# Recognition of a VOC domain-containing protein by a nanobody

The target is a VOC domain-containing protein from the candidate division Zixibacteria.

Target sequence: MNGFCHIEIPCTDLKRISKFYNSVFSWESKEYPEMQYIVFKAPEGVSGGFSKDLKAAPKGTGPLMHIMVNDIEAYFKKIEASGGKTVRPKTAIPGIGHYGVFSDTEGNEIAMFTPQM

Starting nanobody, numbered sequentially along the chain: QVQLVESGGGPVEAGGSLRLSCAASGRINDNYFMAWFRQAPGKEREFLSVLRLRSGRPSIADSVKGRFTMSRDPAKITVYLQMNGLKPEDTAVYYCAAVSVFRLYDSSDWRDLADWGQGTQVTVSS

Modelled complex:
């Protein structure tokens, strides 16, 4: 109770954004063309939708969601190959793990996190 | 659970106009899509239009674009289908549907996930 149950990621191009997250993070998606909406299902954690009702937050603003990954640098390679960009490279959080920030094909800034090994 | 009641159907002459209403009650909120469908005798239900309650921005099927528009009452959970330039082939039972964004995670057809009204008959005479 009282947790996130649905995440919406802003977009202008539904197919482009869903392809990015599928190619990089293996998020499965289901298109609802009449509704101009796509739902996605992450392998673990909270699912969501790609929404044309929202705009990407200005750079360096808004909530920063973190995707759990096992190898931040490997994912940055996938991100760059899929049209995304590295915003903040792999950065240590002493005693906790590492994080990094990418920008998807719509300019949304999203973080990745790997817990301490 | 959502309850839906359509109204505003009836007979109309070709070239005329009708405005259908669908009043929603129960557990419905801004995370719902509401849609209009119709079903002529012996045919499958045909999608006409949909909007998300949060934005109120409709999407209209190509077959009726330019003649039908969809809107919502900003003060209550009621959606409208404005039908202009009606033709005899528009004769059908018109249905309202509502589905939660949260139900779209299921792998079923969203038509199976929606709550449906009982329909309102539209009859367009020549």
């Amino acid at each position: 109770m009282n947790g996130f149950c649905h995440i919406e990621i802003p977009c202008t191009d539904l197919k482009r954004i869903s392809k990015f997250y599928n190619s990089v993070f293996s998020w499965e998606s289901k298109e609802y063309p009449e509704m101009q909406y796509i739902v996605f299902k992450a392998p673990e954690g909270v699912s969501g939708g790609f929404s044309k009702d929202l705009k990407a937050a200005p750079k360096g603003t808004g909530p920063l969601m973190h995707i759990m990954v096992n190898d931040i640098e490997a994912y940055f390679k996938k991100i760059e190959a899929s049209g995304g960009k590295t915003v903040r490279p792999k950065t240590a959080i002493p005693g906790i793990g590492h994080y990094g920030v990418f920008s998807d094909t719509e300019g949304n800034e999203i973080a990745m996190f790997t817990p301490q090994m | 659970q959502v309850q839906l009641v359509e109204s505003g159907g009836g007979p109309v002459e070709a070239g005329g106009s009708l405005r259908l209403s669908c009043a929603a009650s129960g557990r419905i909120n801004d995370n719902y899509f509401m849609a209009w469908f119709r079903q002529a005798p012996g045919k499958e239900r045909e999608f006409l239009s949909v909007l998300r309650l949060r934005s109120g921005r409709p999407s209209i099927a190509d077959s009726v674009k330019g003649r039908f528009t969809m809107s919502r009452d900003p003060a209550k959970i009621t959606v409208y289908l404005q039908m202009n330039g009606l033709k005899p082939e528009d004769t059908a039972v018109y249905y309202c549907a509502a589905v939660s964004v949260f139900r779209l995670y299921d792998s079923s057809d969203w038509r199976d996930l929606a709550d449906w009204g009982q329909g309102t008959q539209v009859t367009v005479s020549s």

All structures and changes in binding described here are computational predictions, and none has been checked by measurement.

## CDR3 and the target's strands

The first candidate combines V99G and S107F in CDR3 and is predicted to bind more tightly. Binder S107 offers only a backbone hydrogen bond to target K30, whereas phenylalanine lies across target E28, S29, K30, V39 and K41. G99 gives up valine's contact with target M35. Covering the strands with a ring plausibly drives the gain, although neither replacement is tested alone. This candidate becomes the current lead.

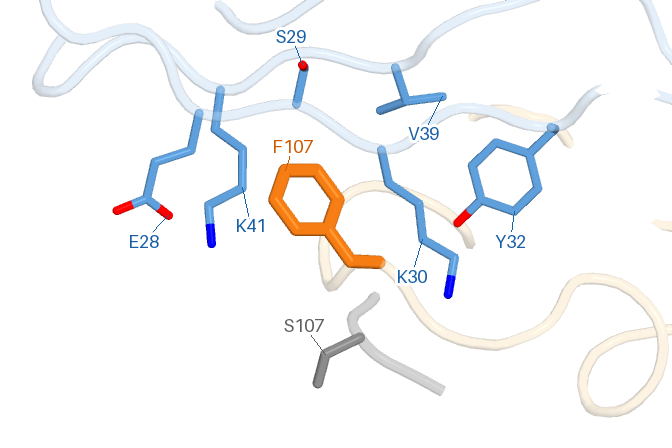
S107F beside target E28, S29, K30, Y32, V39 and K41, with the old side chain gray, the new one orange and target residues blue. These views use one predicted model apiece and draw its polar contacts as dashes; only those that persist from model to model count as bonds in the text.

Pairing F33M in CDR1 with Y105L in CDR3 is predicted to be deleterious. In the lead, binder F33 touches target M35, while Y105 hydrogen-bonds to target H6 and the C5 backbone and rests against V39 and S47. Leucine has no polar group for such bonds, but the candidate cannot be placed reliably on the target, so the cause is uncertain.

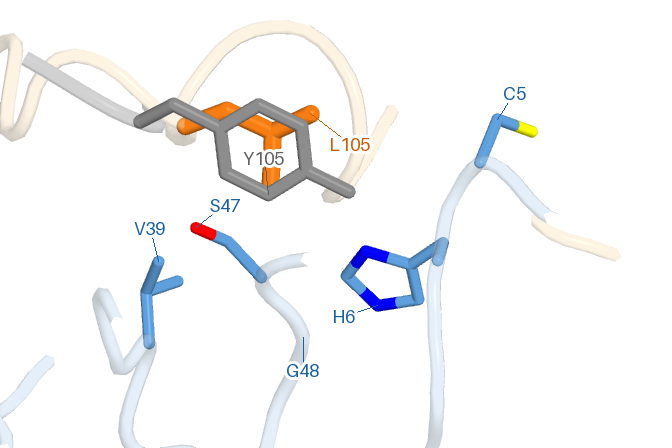
Y105L with target C5, H6, V39, S47 and G48.

With D106E, the modelled interaction gets weaker. Neither acidic residue makes a lasting contact with the target. Other contacts even appear, including a salt bridge from binder R52 to target E8, so the contacts do not explain the loss. D106 stays.

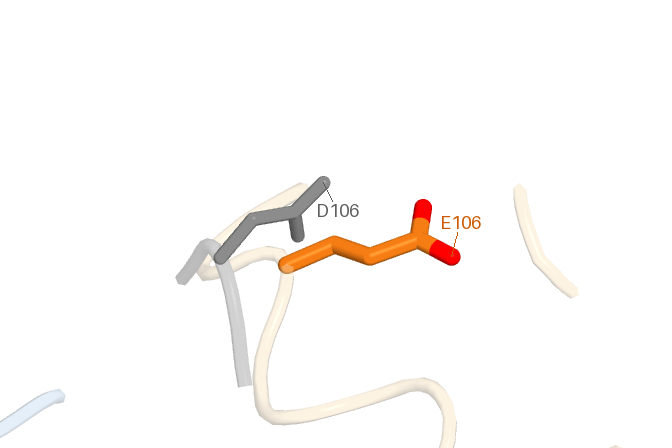
D106E, with no target residue near enough to be drawn.

The candidate carrying S55G, S59R and Y105V is predicted to bind much more weakly. It alters the binder's S55, which touches target D53, its S59, which hydrogen-bonds to the target E34 backbone, and the tyrosine beside target H6. No dependable complex emerges, and the loss cannot be assigned to one replacement.

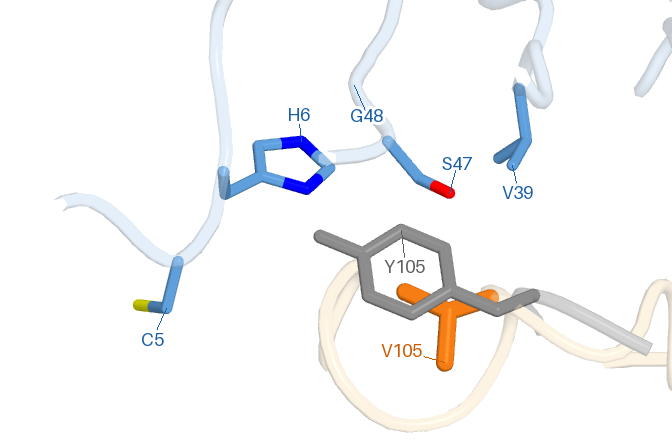
Y105V with target C5, H6, V39, S47 and G48.

Combining V101G with Y105V is predicted to be strongly deleterious. Glycine removes the side chain that meets target Y37, and valine has neither tyrosine's reach nor its hydroxyl. Trimming both probably leaves CDR3 with too little to hold the target, though the binding geometry is again uncertain.

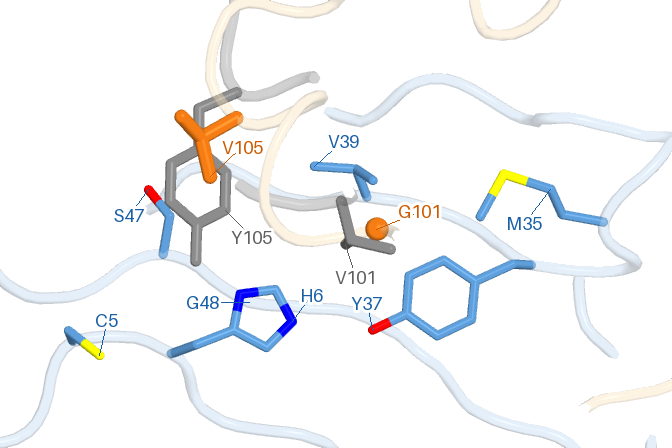
Y105V and V101G near target C5, H6, M35, Y37, V39, S47 and G48.

With F102L, Y105R and L113I together, the modelled interaction gets stronger. Binder L102 keeps phenylalanine's contact with target H6 but loses C5. R105 preserves the hydrogen bond to the target C5 backbone while shedding tyrosine's other contacts, and position 113 makes no lasting contact before or after. Arginine's long, hydrogen-bonding side chain may let it stand in for tyrosine, but the contacts do not account for the gain. All three replacements enter the current lead.

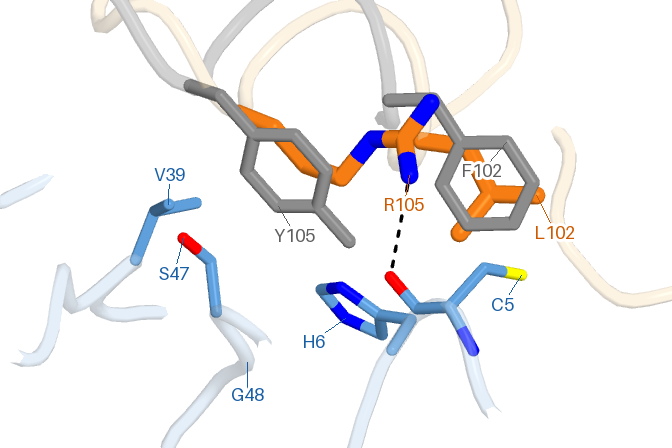
Y105R and F102L near target C5, H6, V39, S47 and G48.

## Position 59 and the CDR3 loop

The S59R and R105W candidate is predicted to bind more weakly. Binder R59 trades serine's hydrogen bond to the target E34 backbone for one to the P33 backbone, and touches Q36. W105 loses the bond to target C5 and only grazes K41. Binder R52 also leaves target M35 and Y37, so either loop could be responsible.

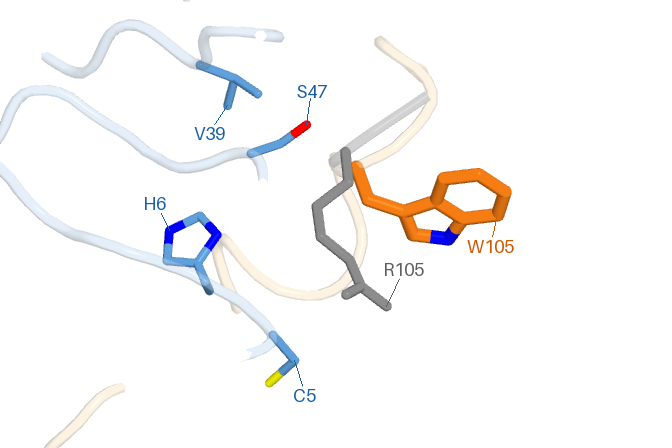
R105W with target C5, H6, V39 and S47.

Introducing L104D and F107L makes the modelled interaction much weaker. In the lead, binder L104 rests against target Y32, and F107 covers the strands from E28 to K30 and V39 to K41. Placing a charge at a hydrophobic contact and removing the broad ring could both be costly, but the candidate has no trustworthy placement to inspect.

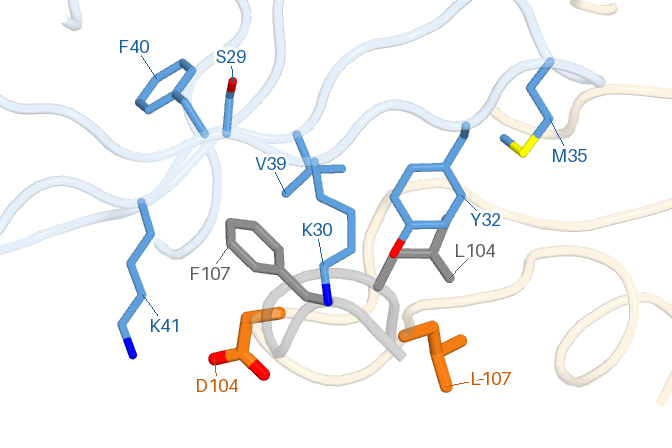
F107L and L104D near target S29, K30, Y32, M35, V39, F40 and K41.

The combination L102F, R105Y and F107W is predicted to be strongly deleterious. Binder F102 still meets target H6, but Y105 makes no bond to C5 and only brushes V39 and K41. W107 covers most of phenylalanine's patch, missing target F40. Since F102 and Y105 both belong to an earlier lead, the bulkier tryptophan may be disturbing the loop, though its effect is not isolated.

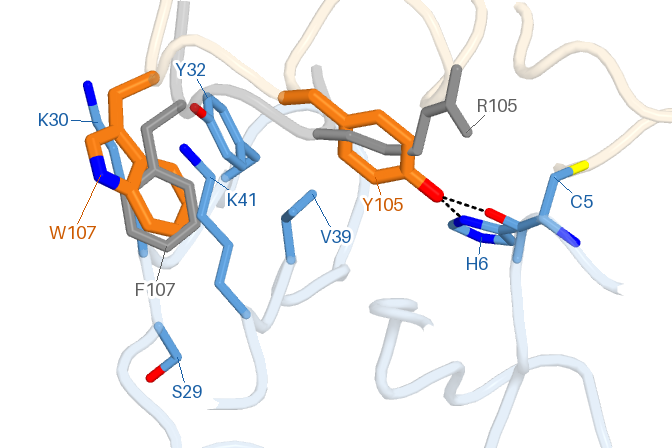
F107W and R105Y near target C5, H6, S29, K30, Y32, V39 and K41.

S59L alone is predicted to bind more weakly. Leucine touches target Q36 but lacks the hydroxyl that bonds to the E34 backbone. As in the S59R candidate, binder R52 shifts from target M35 and Y37 toward D53. A small polar residue at 59 therefore seems to help seat CDR2 against the target's short helix.

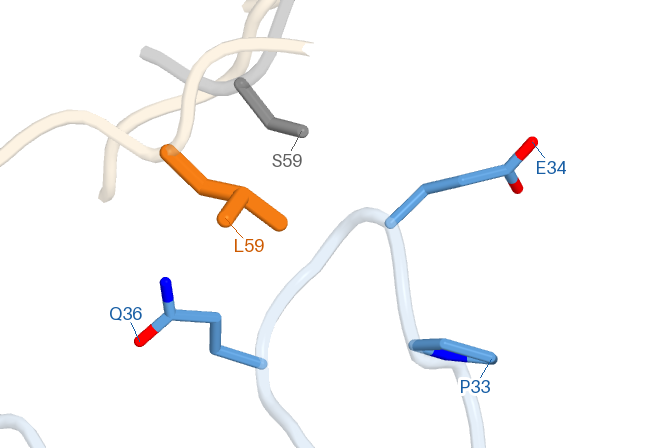
S59L with target P33, E34 and Q36.

With R105Y and F107S, the modelled interaction gets much weaker. Binder S107 keeps only the backbone hydrogen bond to target K30. Y105 abandons target C5 and moves onto K30, V39, F40 and K41, ground previously covered by F107. Apparently a ring supplied from position 105 does not make up for the original arrangement. The lead retains R105 and F107.

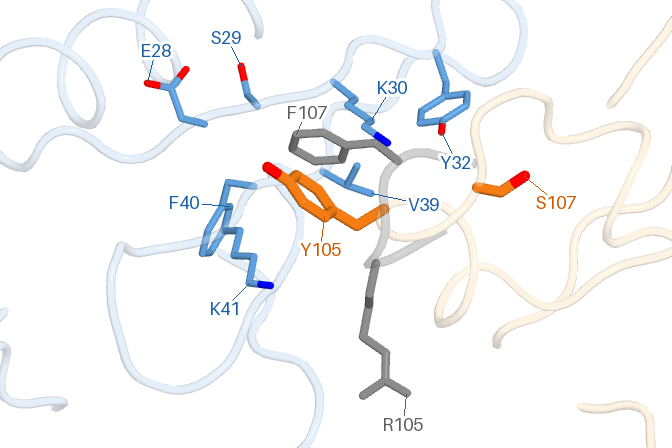
R105Y and F107S near target E28, S29, K30, Y32, V39, F40 and K41.

## The CDR2 surface and CDR3 positions 106 to 108

R57W in CDR2 is predicted to be beneficial. Binder R57 has no persistent contact in the lead, whereas tryptophan lies against the target loop at K52 and D53. Nearby, binder R54 gains a hydrogen bond to target S51 and a salt bridge to D53, and S59 gains a hydrogen bond to target Q36. The broad ring probably adds buried surface and steadies its polar neighbours. W57 joins the current lead.

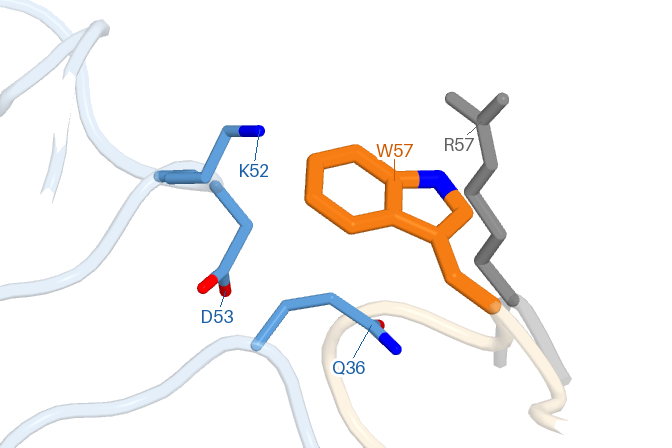
R57W with target Q36, K52 and D53.

The D106P and S108E candidate is predicted to bind much more weakly. Proline meets target V39 and K41, where aspartate only skims K41, and E108 adds a backbone hydrogen bond to target K30 while keeping the one to Y32. However, binder R105 loses its bond to target C5, and S55 and S59 lose contact with target D53 and Q36, respectively. The local gains may come at the cost of the wider fit.

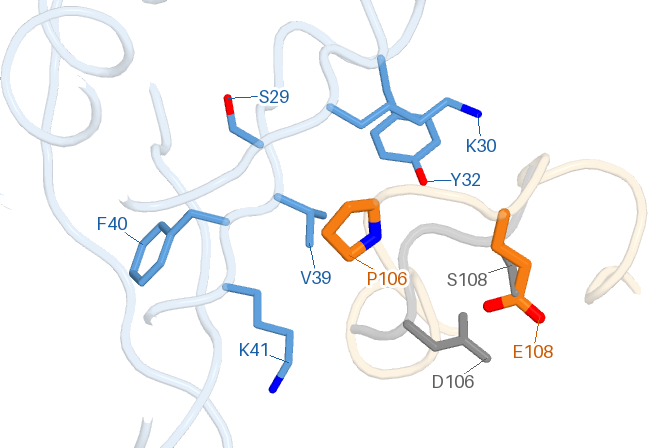
D106P and S108E near target S29, K30, Y32, V39, F40 and K41, with the old binder overlaid on the new pose.

R52I is predicted to be strongly deleterious. Isoleucine preserves the binder's nonpolar contacts with target M35 and Y37, but cannot reproduce arginine's hydrogen bond to the M35 backbone or its salt bridge with D53. Binder W57 also loses hold of target K52 and D53. Arginine's charged tip thus appears to organise this part of the interface.

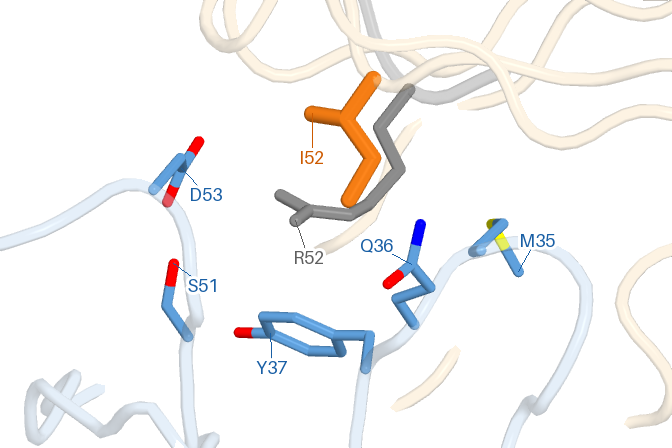
R52I with target M35, Q36, Y37, S51 and D53.

With V50K and S108N, the modelled interaction gets much weaker. In the lead, binder V50 sits against target E34 and M35, and the S108 backbone hydrogen-bonds to target Y32. A long, charged lysine may not fit valine's space, despite the nearby glutamate. Without a reliable complex or separate replacements, this remains conjecture.

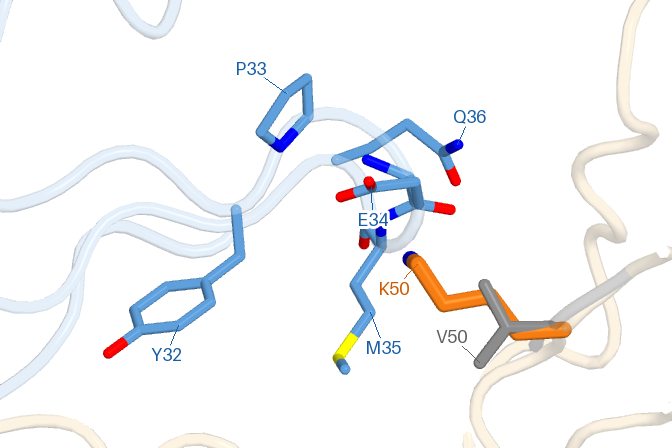
V50K near target Y32, P33, E34, M35 and Q36, with the variant overlaid on the earlier design's pose.

R54K is predicted to bind more weakly. Lysine keeps the salt bridge to target E8 and still touches D53, but the D53 salt bridge and the hydrogen bond to S51 disappear. Charge alone seems insufficient, since arginine's branched guanidinium can engage several partners at once.

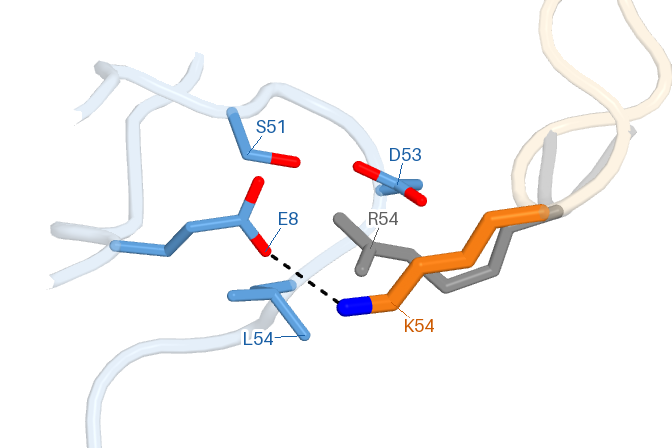
R54K with target E8, S51, D53 and L54.

Together, S59A, F107A and S108R are predicted to be strongly deleterious. Binder A59 touches target Q36 but loses serine's hydrogen bonds, and A107 makes only glancing contact with target K30 and Y32. The backbone bond from binder position 108 switches from target Y32 to K30. Uncovering the strands probably matters, although the effects cannot be separated.

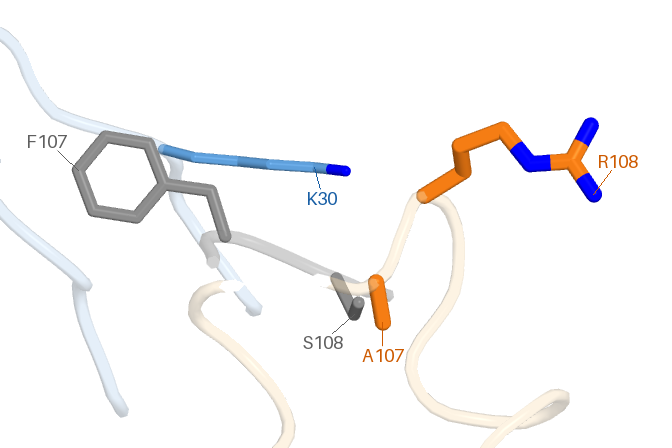
F107A and S108R near target K30, with the old binder overlaid on the new pose.

## What the target asks of a binder

The best design carries R57W, V99G, F102L, Y105R, S107F and L113I. Its modelled interface is well defined, and it is predicted to bind much more tightly than the starting nanobody.

Final sequence: QVQLVESGGGPVEAGGSLRLSCAASGRINDNYFMAWFRQAPGKEREFLSVLRLRSGWPSIADSVKGRFTMSRDPAKITVYLQMNGLKPEDTAVYYCAAGSVLRLRDFSDWRDIADWGQGTQVTVSS

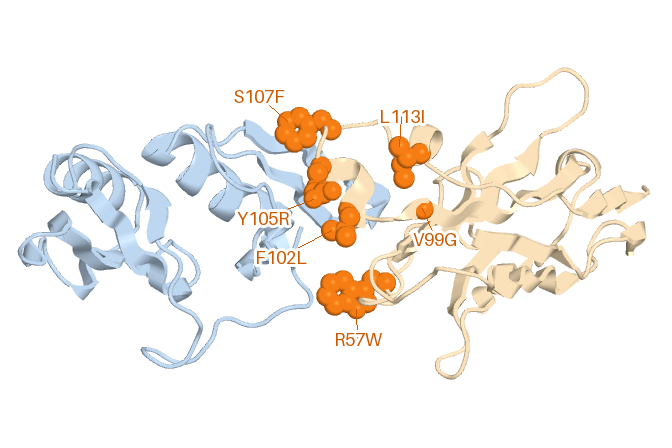
The final complex, with the target pale blue, the binder pale orange and side chains differing from the start as orange spheres.

The predictions favor an aromatic residue on each side of the interface: binder F107 across the target strands around K30 and V39, and W57 against target K52 and D53. They also favor arginines at binder positions 52 and 54, for salt bridges and hydrogen bonds around target E8, M35, S51 and D53, and a small hydrogen-bonding serine at 59 beside target E34.

In the final model, hydrophobic binder residues F33, V50, V101, L104 and W110 surround target Y32, M35 and Y37, while L102 and R105 engage the target's C5 and H6 segment. Position 105 appears to suit a long side chain that can hydrogen-bond to the C5 backbone.

The predictions argue against replacing either arginine at 52 or 54, putting a bulky residue at 59, or lengthening D106. Evidence from combined replacements also discourages a smaller or larger residue at 107, short aliphatic residues at 105, and charges at 50 or 104.